The target is an AAA domain-containing protein from Segatella copri.

Target sequence: MFNRIIIQELKQWRAKKDRKPLIMLGARQVGKTSVLQKFGEEYFEHCAYFSLNEEEGVCDIFRKTKNPLQIIEQLSYLTSEPILPQKTLLILDEIQDCPEAISAMKYFCEKTPEYVVACAGSLLGLAFGHQGFSFFLIIFNEKKDIWVKRGEEWVKR

Starting nanobody, numbered sequentially along the chain: EVQLVESGGGLVQAGGSLRLFCAASGFTFSRYHMAWLRQAPGKRREWVALILLDGSTEYADSVKDRFTISRDNAKNTVSLQMNSLKPEDTAIYFCARFLDLDDILWGQGTQVTVSS

Predicted structure:
């Protein structure tokens, strides 16, 4: 049930005309990472995964530049997965450990929307100050209840 | 006009307890996730506790098992019971309405000071 509902939301998100970067926030051990990786395996040619709390060099890339193409170029050196427009799901996990990566998502949306980016992390770990940008936002609790932000409303799935 | 008014702060000895209150007005309270945030001197504002529309709760690791968030949709209030207080809990505590990562509204806050 949980994985099926999330996959349905991810498919709808991927199909959106003016798709924003996705962010999945919630309790530990609800399977955020595995669901995103499963989605990447089933619906994309490639899936590039980065954990921002375990890969210190990854966050340094976001600290040095906000230019999406420069970020993608540098990330490509750190993985064997191709990072290609439309064909790669770029997963940024533990996003709360790199506020600079969160801030960069605005520029991915505005300048390189052809790159498909999904973030995951903990809401209670996020720093404040992410101004002027709205994600495709999914929140879960430890009971695996799913809340999706739609316009001005929260919808429980 | 949207308003969030916090109260119940004060000076307390380490190991003591306080209960904070938040009165909300000017919006449909029952449609929002609610939270408590805090900001210590020289530090960034951080999440303390979250209460979702269905009443489920999440807590920062540093306060888990010591703090309890609750809401009363009939009274448009949020509260935070704080037990076993430590000097590192010293901060301004803010009640917050959460709609989106770039749409978090908080009040003026209430000071909590925990002496050692």
């Amino acid at each position: 049930m949980f994985n099926r509902i999330i996959i349905q939301e991810l498919k709808q998100w991927r199909a959106k005309k003016d798709r924003k970067p996705l962010i999945m926030l919630g309790a530990r051990q609800v399977g955020k990472t595995s669901v995103l990786q499963k989605f990447g395996e089933e619906y994309f040619e490639h899936c590039a995964y980065f954990s921002l709390n375990e890969e210190e060099g990854v966050c340094d890339i976001f600290r040095k530049t906000k230019n999406p193409l420069q970020i993608i170029e540098q990330l490509s050196y750190l993985t064997s997965e191709p990072i290609l427009p439309q064909k790669t799901l770029l997963i940024l996990d533990e996003i709360q450990d790199c506020p600079e990566a969160i801030s960069a998502m605005k520029y991915f949306c505005e300048k390189t929307p052809e790159y498909v980016v999904a973030c995951a992390g903990s809401l209670l770990g996020l720093a404040f100050g992410h101004q002027g940008f709205s994600f495709f936002l999914i929140i879960f609790n430890e009971k695996k209840d799913i809340w999706v932000k739609r316009g001005e409303e929260w919808v429980k799935r | 006009e949207v308003q969030l008014v916090e109260s119940g702060g004060g000076l307390v000895q380490a190991g003591g307890s306080l209960r904070l209150f938040c009165a909300a007005s000017g919006f449909t309270f029952s449609r929002y996730h609610m939270a408590w945030l805090r900001q210590a001197p020289g530090k960034r504002r951080e999440w303390v506790a979250l209460i979702l529309l269905d009443g489920s709760t999440e807590y920062a690791d540093s306060v888990k098992d010591r703090f309890t968030i609750s809401r009363d949709n009939a009274k448009n209030t949020v509260s935070l019971q704080m037990n076993s207080l430590k000097p590192e809990d010293t901060a301004i505590y803010f009640c917050a309405r959460f709609l989106d990562l770039d749409d978090i509204l908080w009040g003026q806050g209430t000071q909590v000071t925990v002496s050692s």

All structures and binding changes here are computed predictions, not laboratory measurements.

## Round 1: F98H and L101T

F98H with L101T seems to diminish predicted affinity, so the starting design remains the current lead. In CDR3, Phe98 lies against the target's Leu123, Ile139 and Trp154, whereas histidine only grazes Trp154. Leu101 reaches target Ile23, Leu25, Leu126 and Phe135, and threonine keeps just Phe135. Smaller, more polar side chains probably suit this greasy surface poorly.

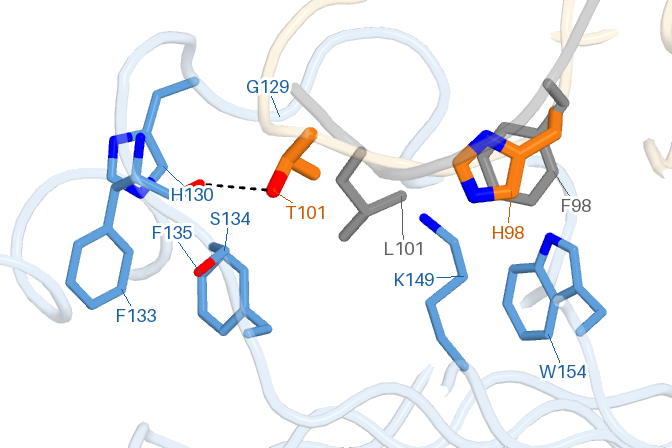
F98H and L101T near target Phe135 and Trp154, with old side chains gray, new ones orange and target residues blue. Dashes in these pictures mark polar contacts in a single prediction; the text goes by what most predictions agree on, which may be fewer bonds.

## Round 2: L53P and I104F

The predicted effect of L53P and I104F on binding, judged against the current lead, is a large reduction. Leu53 in CDR2 rests on target Trp147, and Ile104 in CDR3 on target Phe128. The variant cannot be placed reliably. Proline may distort CDR2, but the two mutations cannot be separated here.

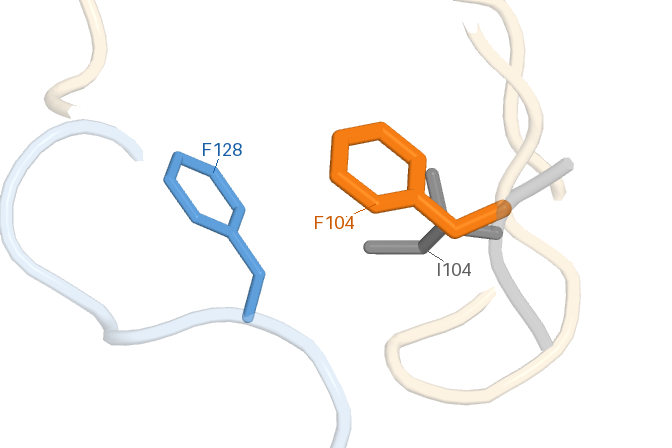
I104F beside target Phe128.

## Round 3: H33F

After H33F, modelled affinity is higher, and this becomes the current lead. His33 in CDR1 sits against the target's Trp147 and Trp154. Phenylalanine keeps both and adds target Ile139, suggesting that a nonpolar ring fits this patch better. Nearby, binder Leu52 gains target Trp147, while binder Leu50 eases away from target Leu123.

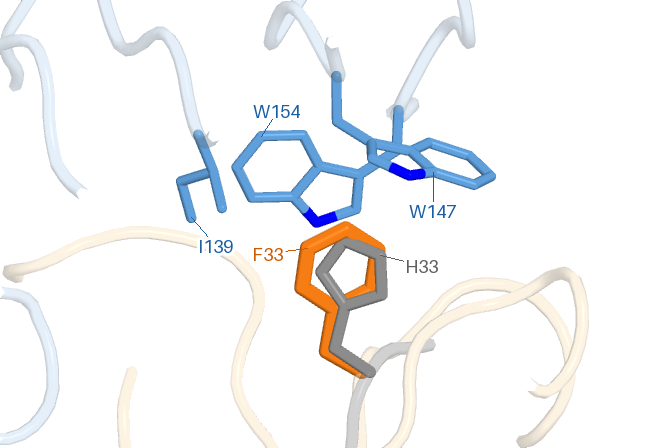
H33F among target Ile139, Trp147 and Trp154.

## Round 4: F33K

F33K seems to cut predicted affinity sharply, so Phe33 stays. No dependable complex emerges for the lysine variant. It presumably gives up the ring's packing against target Ile139, Trp147 and Trp154, and brings a charge that is costly to bury.

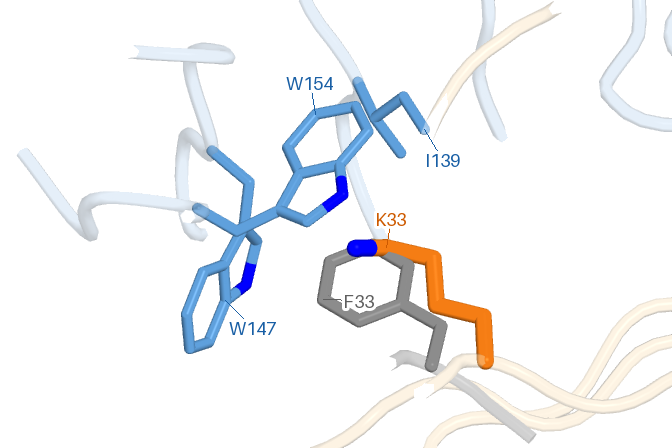
F33K with target Ile139, Trp147 and Trp154.

## Round 5: D100Y

Against the current lead, the computed effect of D100Y is a large loss of binding. Asp100 in CDR3 forms a salt bridge with target Lys149 and a hydrogen bond with target Ser134. Tyrosine removes the charge and adds bulk. Either could matter, since the variant's placement is too uncertain to interpret.

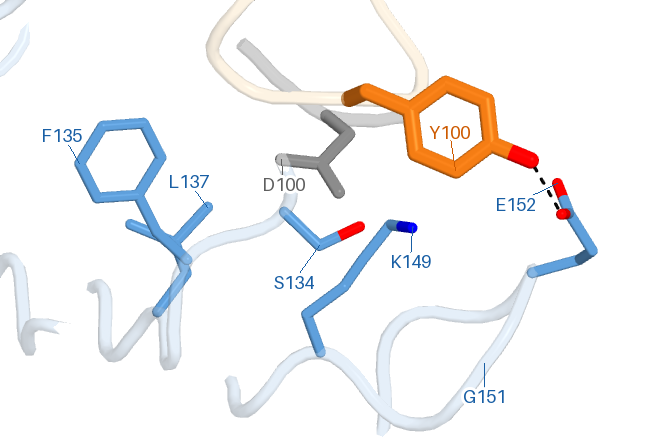
D100Y near target Ser134, Lys149 and Glu152.

## Round 6: L50E, E58L and F98N

After L50E, E58L and F98N, expected affinity is far lower. In CDR2, Leu50 brushes target Leu123, while Glu58 lies against target Asn141 and hydrogen-bonds to the backbone of target Glu142. The variant has no trustworthy binding mode. A new charge beside a leucine, a lost hydrogen bond and removal of the binder's Phe98 ring could all contribute.

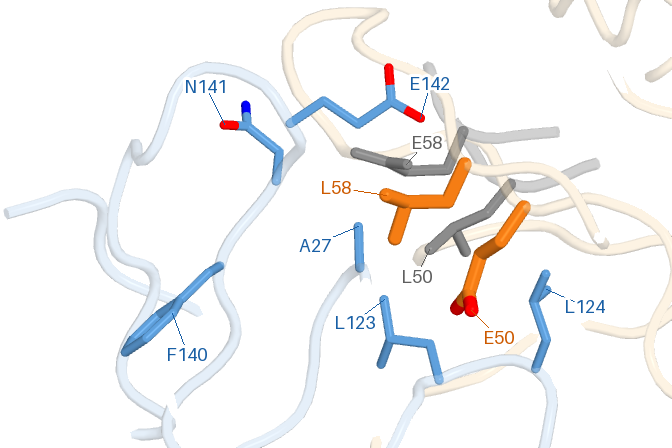
L50E and E58L near target Leu123, Asn141 and Glu142.

## Round 7: R31T and L53F

R31T with L53F appears to weaken predicted binding greatly. Arg31 in CDR1 only skims target Glu153 and Trp154, and binder Leu53 leans on target Trp147. The variant does not dock convincingly, and these modest contacts do not explain so large a drop.

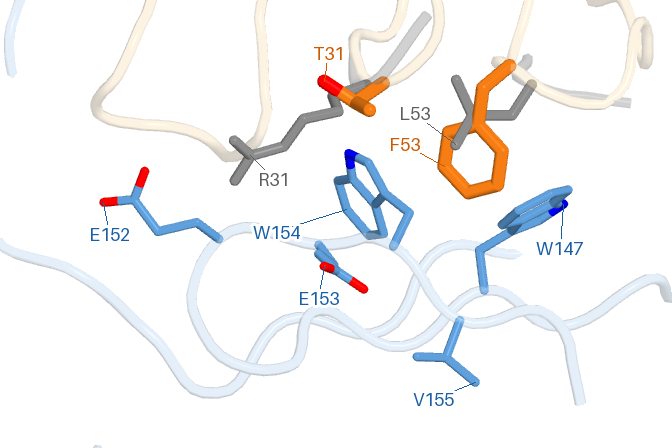
R31T and L53F, with the variant laid onto the earlier design's pose, near target Trp147, Glu153 and Trp154.

## Round 8: L50V and F98N

The modelled effect of L50V and F98N, relative to the current lead, is a steep reduction in binding. Again the nanobody finds no reliable position. Valine is a mild change at a site that scarcely meets target Leu123, so suspicion falls on losing the binder's Phe98 ring from target Leu123, Ile139 and Trp154, though F98N is not tested alone.

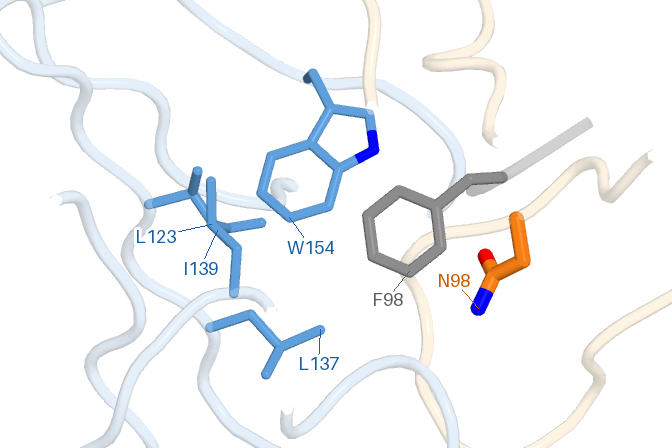
F98N facing target Leu123, Ile139 and Trp154.

## Round 9: L53T, Y59D and L99H

After L53T, Y59D and L99H, predicted affinity is higher, and all three join the current lead. Leu99 in CDR3 simply rests against target Lys149 and Glu152. Histidine keeps that packing and hydrogen-bonds to both, while its backbone bonds to target Lys149 and Trp154. In CDR2, Thr53 retains little contact with target Trp147, and position 59 grazes target Leu124 before and after. Binder Asp100 loses its bond to target Ser134. The new polar network is a plausible source of the gain, but it is not isolated.

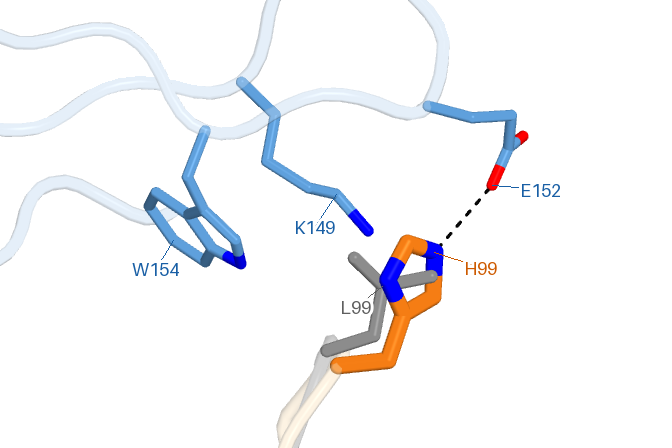
L99H beside target Lys149, Glu152 and Trp154.

## Round 10: E58N and L101V

E58N with L101V seems to lower computed affinity, and neither is kept. The nanobody shifts, with its residue 58 trading a hydrogen bond to the target backbone at Glu142 for bonds at Ala27 and Phe140. Binder Val101 holds target Phe135 and gains Leu137, but lacks leucine's reach to Ile23, Leu25 and Leu126. Binder Ile104 also leaves target Phe128, so lost hydrophobic packing may outweigh the new bonds.

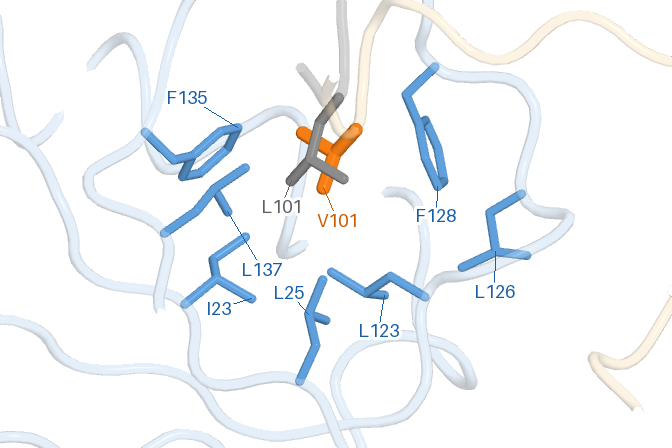
L101V among target Ile23, Leu25, Leu126, Phe135 and Leu137.

## Round 11: L52Y and I104F

The predicted effect of L52Y and I104F on binding is an improvement over the current lead, and both are carried forward. Leu52 in CDR2 meets only target Trp147, whereas tyrosine also covers Ile139 and Asn141, a mixed surface that should suit a ring with a polar tip. Binder Phe104 meets target Phe128 as isoleucine did, now as an aromatic pair. Binder Phe98 loses target Trp154, and binder His99 rearranges its hydrogen bonds. Either mutation may supply the gain, but L53P now looks the likelier cause of the loss in round 2.

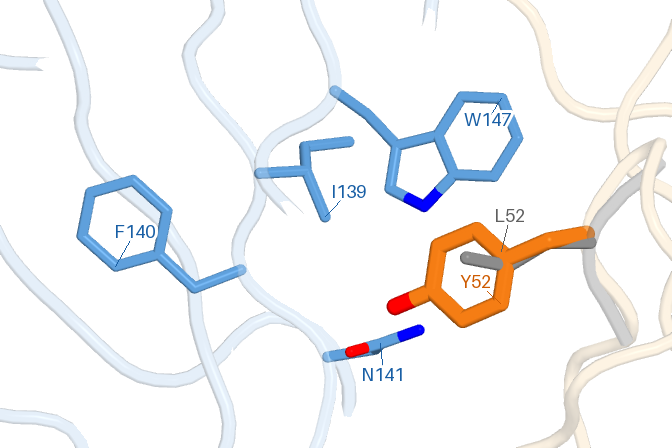
L52Y against target Ile139, Asn141 and Trp147.

## Round 12: Y52K

After Y52K, modelled affinity is lower, so tyrosine stays. Lysine still lies along target Trp147 but loses Ile139 and Asn141, and binder Glu58 loses its bond to the target's Glu142 backbone. This single mutation suggests that the ring's breadth matters.

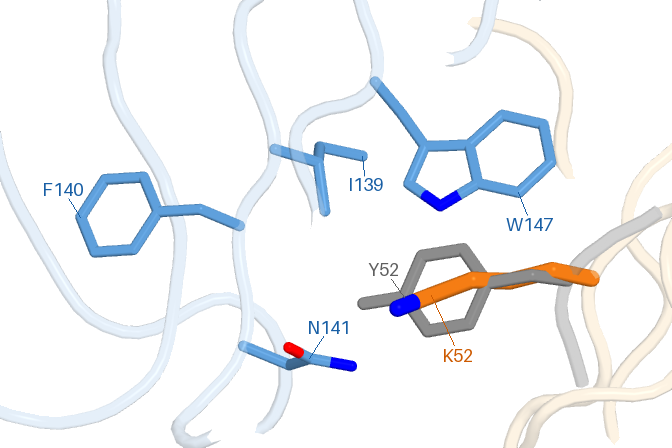
Y52K with target Ile139, Asn141 and Trp147.

## Round 13: F104P

F104P seems to diminish predicted affinity severely. Proline still touches target Phe128, and CDR3 gains hydrogen bonds to the target backbone at Gly129 and His130. However, the bonds from binder Trp47 to target Leu123 and from binder His99 to target Trp154 disappear. Proline probably reshapes the loop as well as removing an aromatic face.

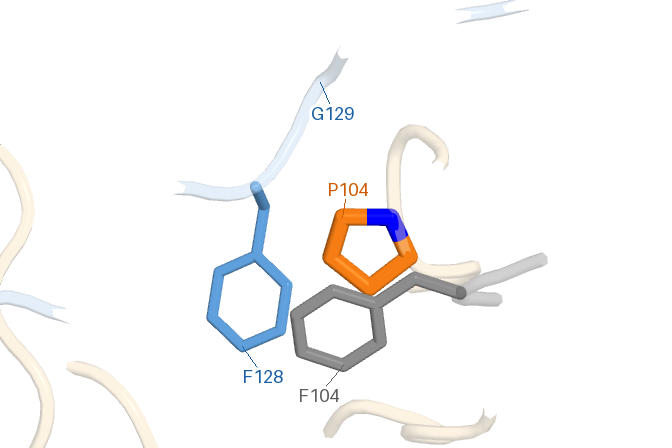
F104P beside target Phe128 and Gly129.

## Round 14: D54N and H99M

Judged against the current lead, the expected effect of D54N and H99M is reduced binding. Asn54 in CDR2 stays on target Trp147 and escapes the like charge of target Asp145, but forfeits the salt bridge to target Lys156. Binder Met99 spreads over target Lys149, Glu152, Glu153 and Trp154 without histidine's hydrogen bonds. Extra packing apparently does not repay the polar losses.

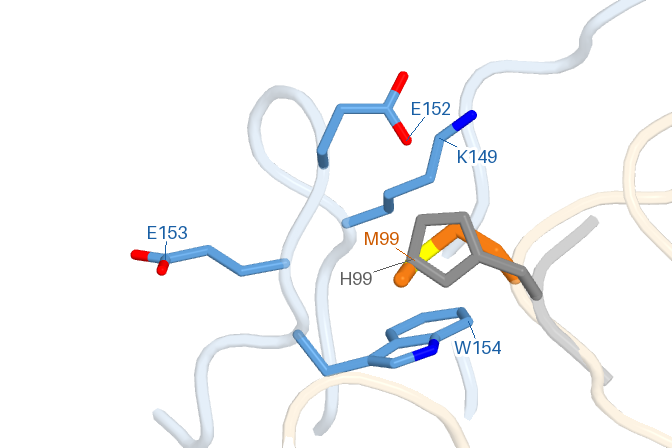
H99M near target Lys149, Glu152, Glu153 and Trp154.

## Round 15: L50I and L101I

After L50I and L101I, computed affinity is far lower than the current lead's. Binder position 50 remains marginal. In the current lead, Leu101 contacts only target Phe135, and isoleucine adds target Ile23, Phe128 and Leu137. Yet the framework's Leu37 and Arg45 both lose target Phe128, and binder Glu58 loses its bond to target Glu142. Branching close to the backbone may disturb how the nanobody seats, although either mutation could be responsible.

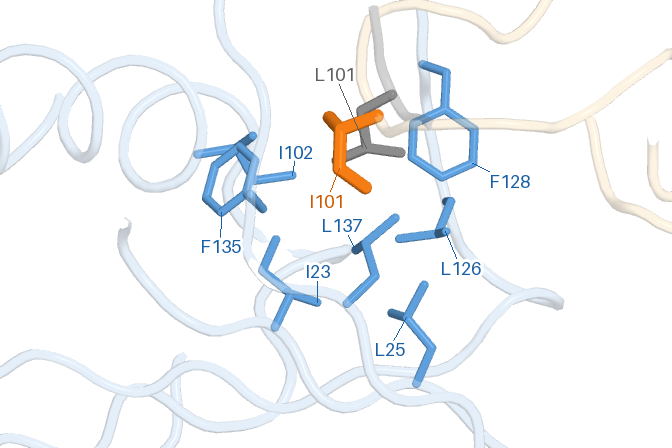
L101I among target Ile23, Phe128, Phe135 and Leu137.

## The final design

The best design comes from round 11. It carries H33F, L52Y, L53T, Y59D, L99H and I104F, and is predicted to bind far better than the start, with a confidently modelled interface.

Final sequence: EVQLVESGGGLVQAGGSLRLFCAASGFTFSRYFMAWLRQAPGKRREWVALIYTDGSTEDADSVKDRFTISRDNAKNTVSLQMNSLKPEDTAIYFCARFHDLDDFLWGQGTQVTVSS

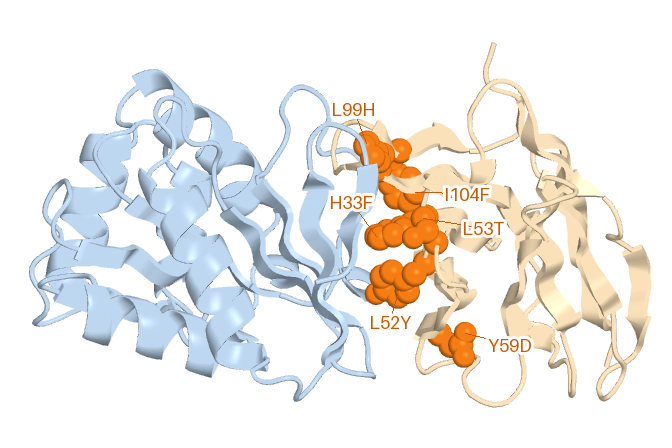
The final complex, with the target pale blue, the binder pale orange and side chains that differ from the start as orange spheres.

The predictions favor aromatic rings over the target's Ile139, Trp147 and Trp154 strands. Binder Phe33 and Tyr52 have the support of single mutations, while the case for Phe98 rests on combined ones. A second hydrophobic cluster surrounds target Phe128 with binder Leu37, Arg45, Trp47, Phe104 and Trp106. Nearby, leucine remains the preferred choice at binder position 101, though its alternatives all come with other mutations.

Around these patches, the predictions favor polar partners: binder Asp100 for target Lys149, binder Asp54 for target Lys156, and a hydrogen-bonding histidine at binder position 99. On the binder, they argue against lysine at 33 or 52, tyrosine at 100, proline at 104 and probably 53, and smaller polar residues at 98. Added local packing is not enough when established contacts are lost elsewhere.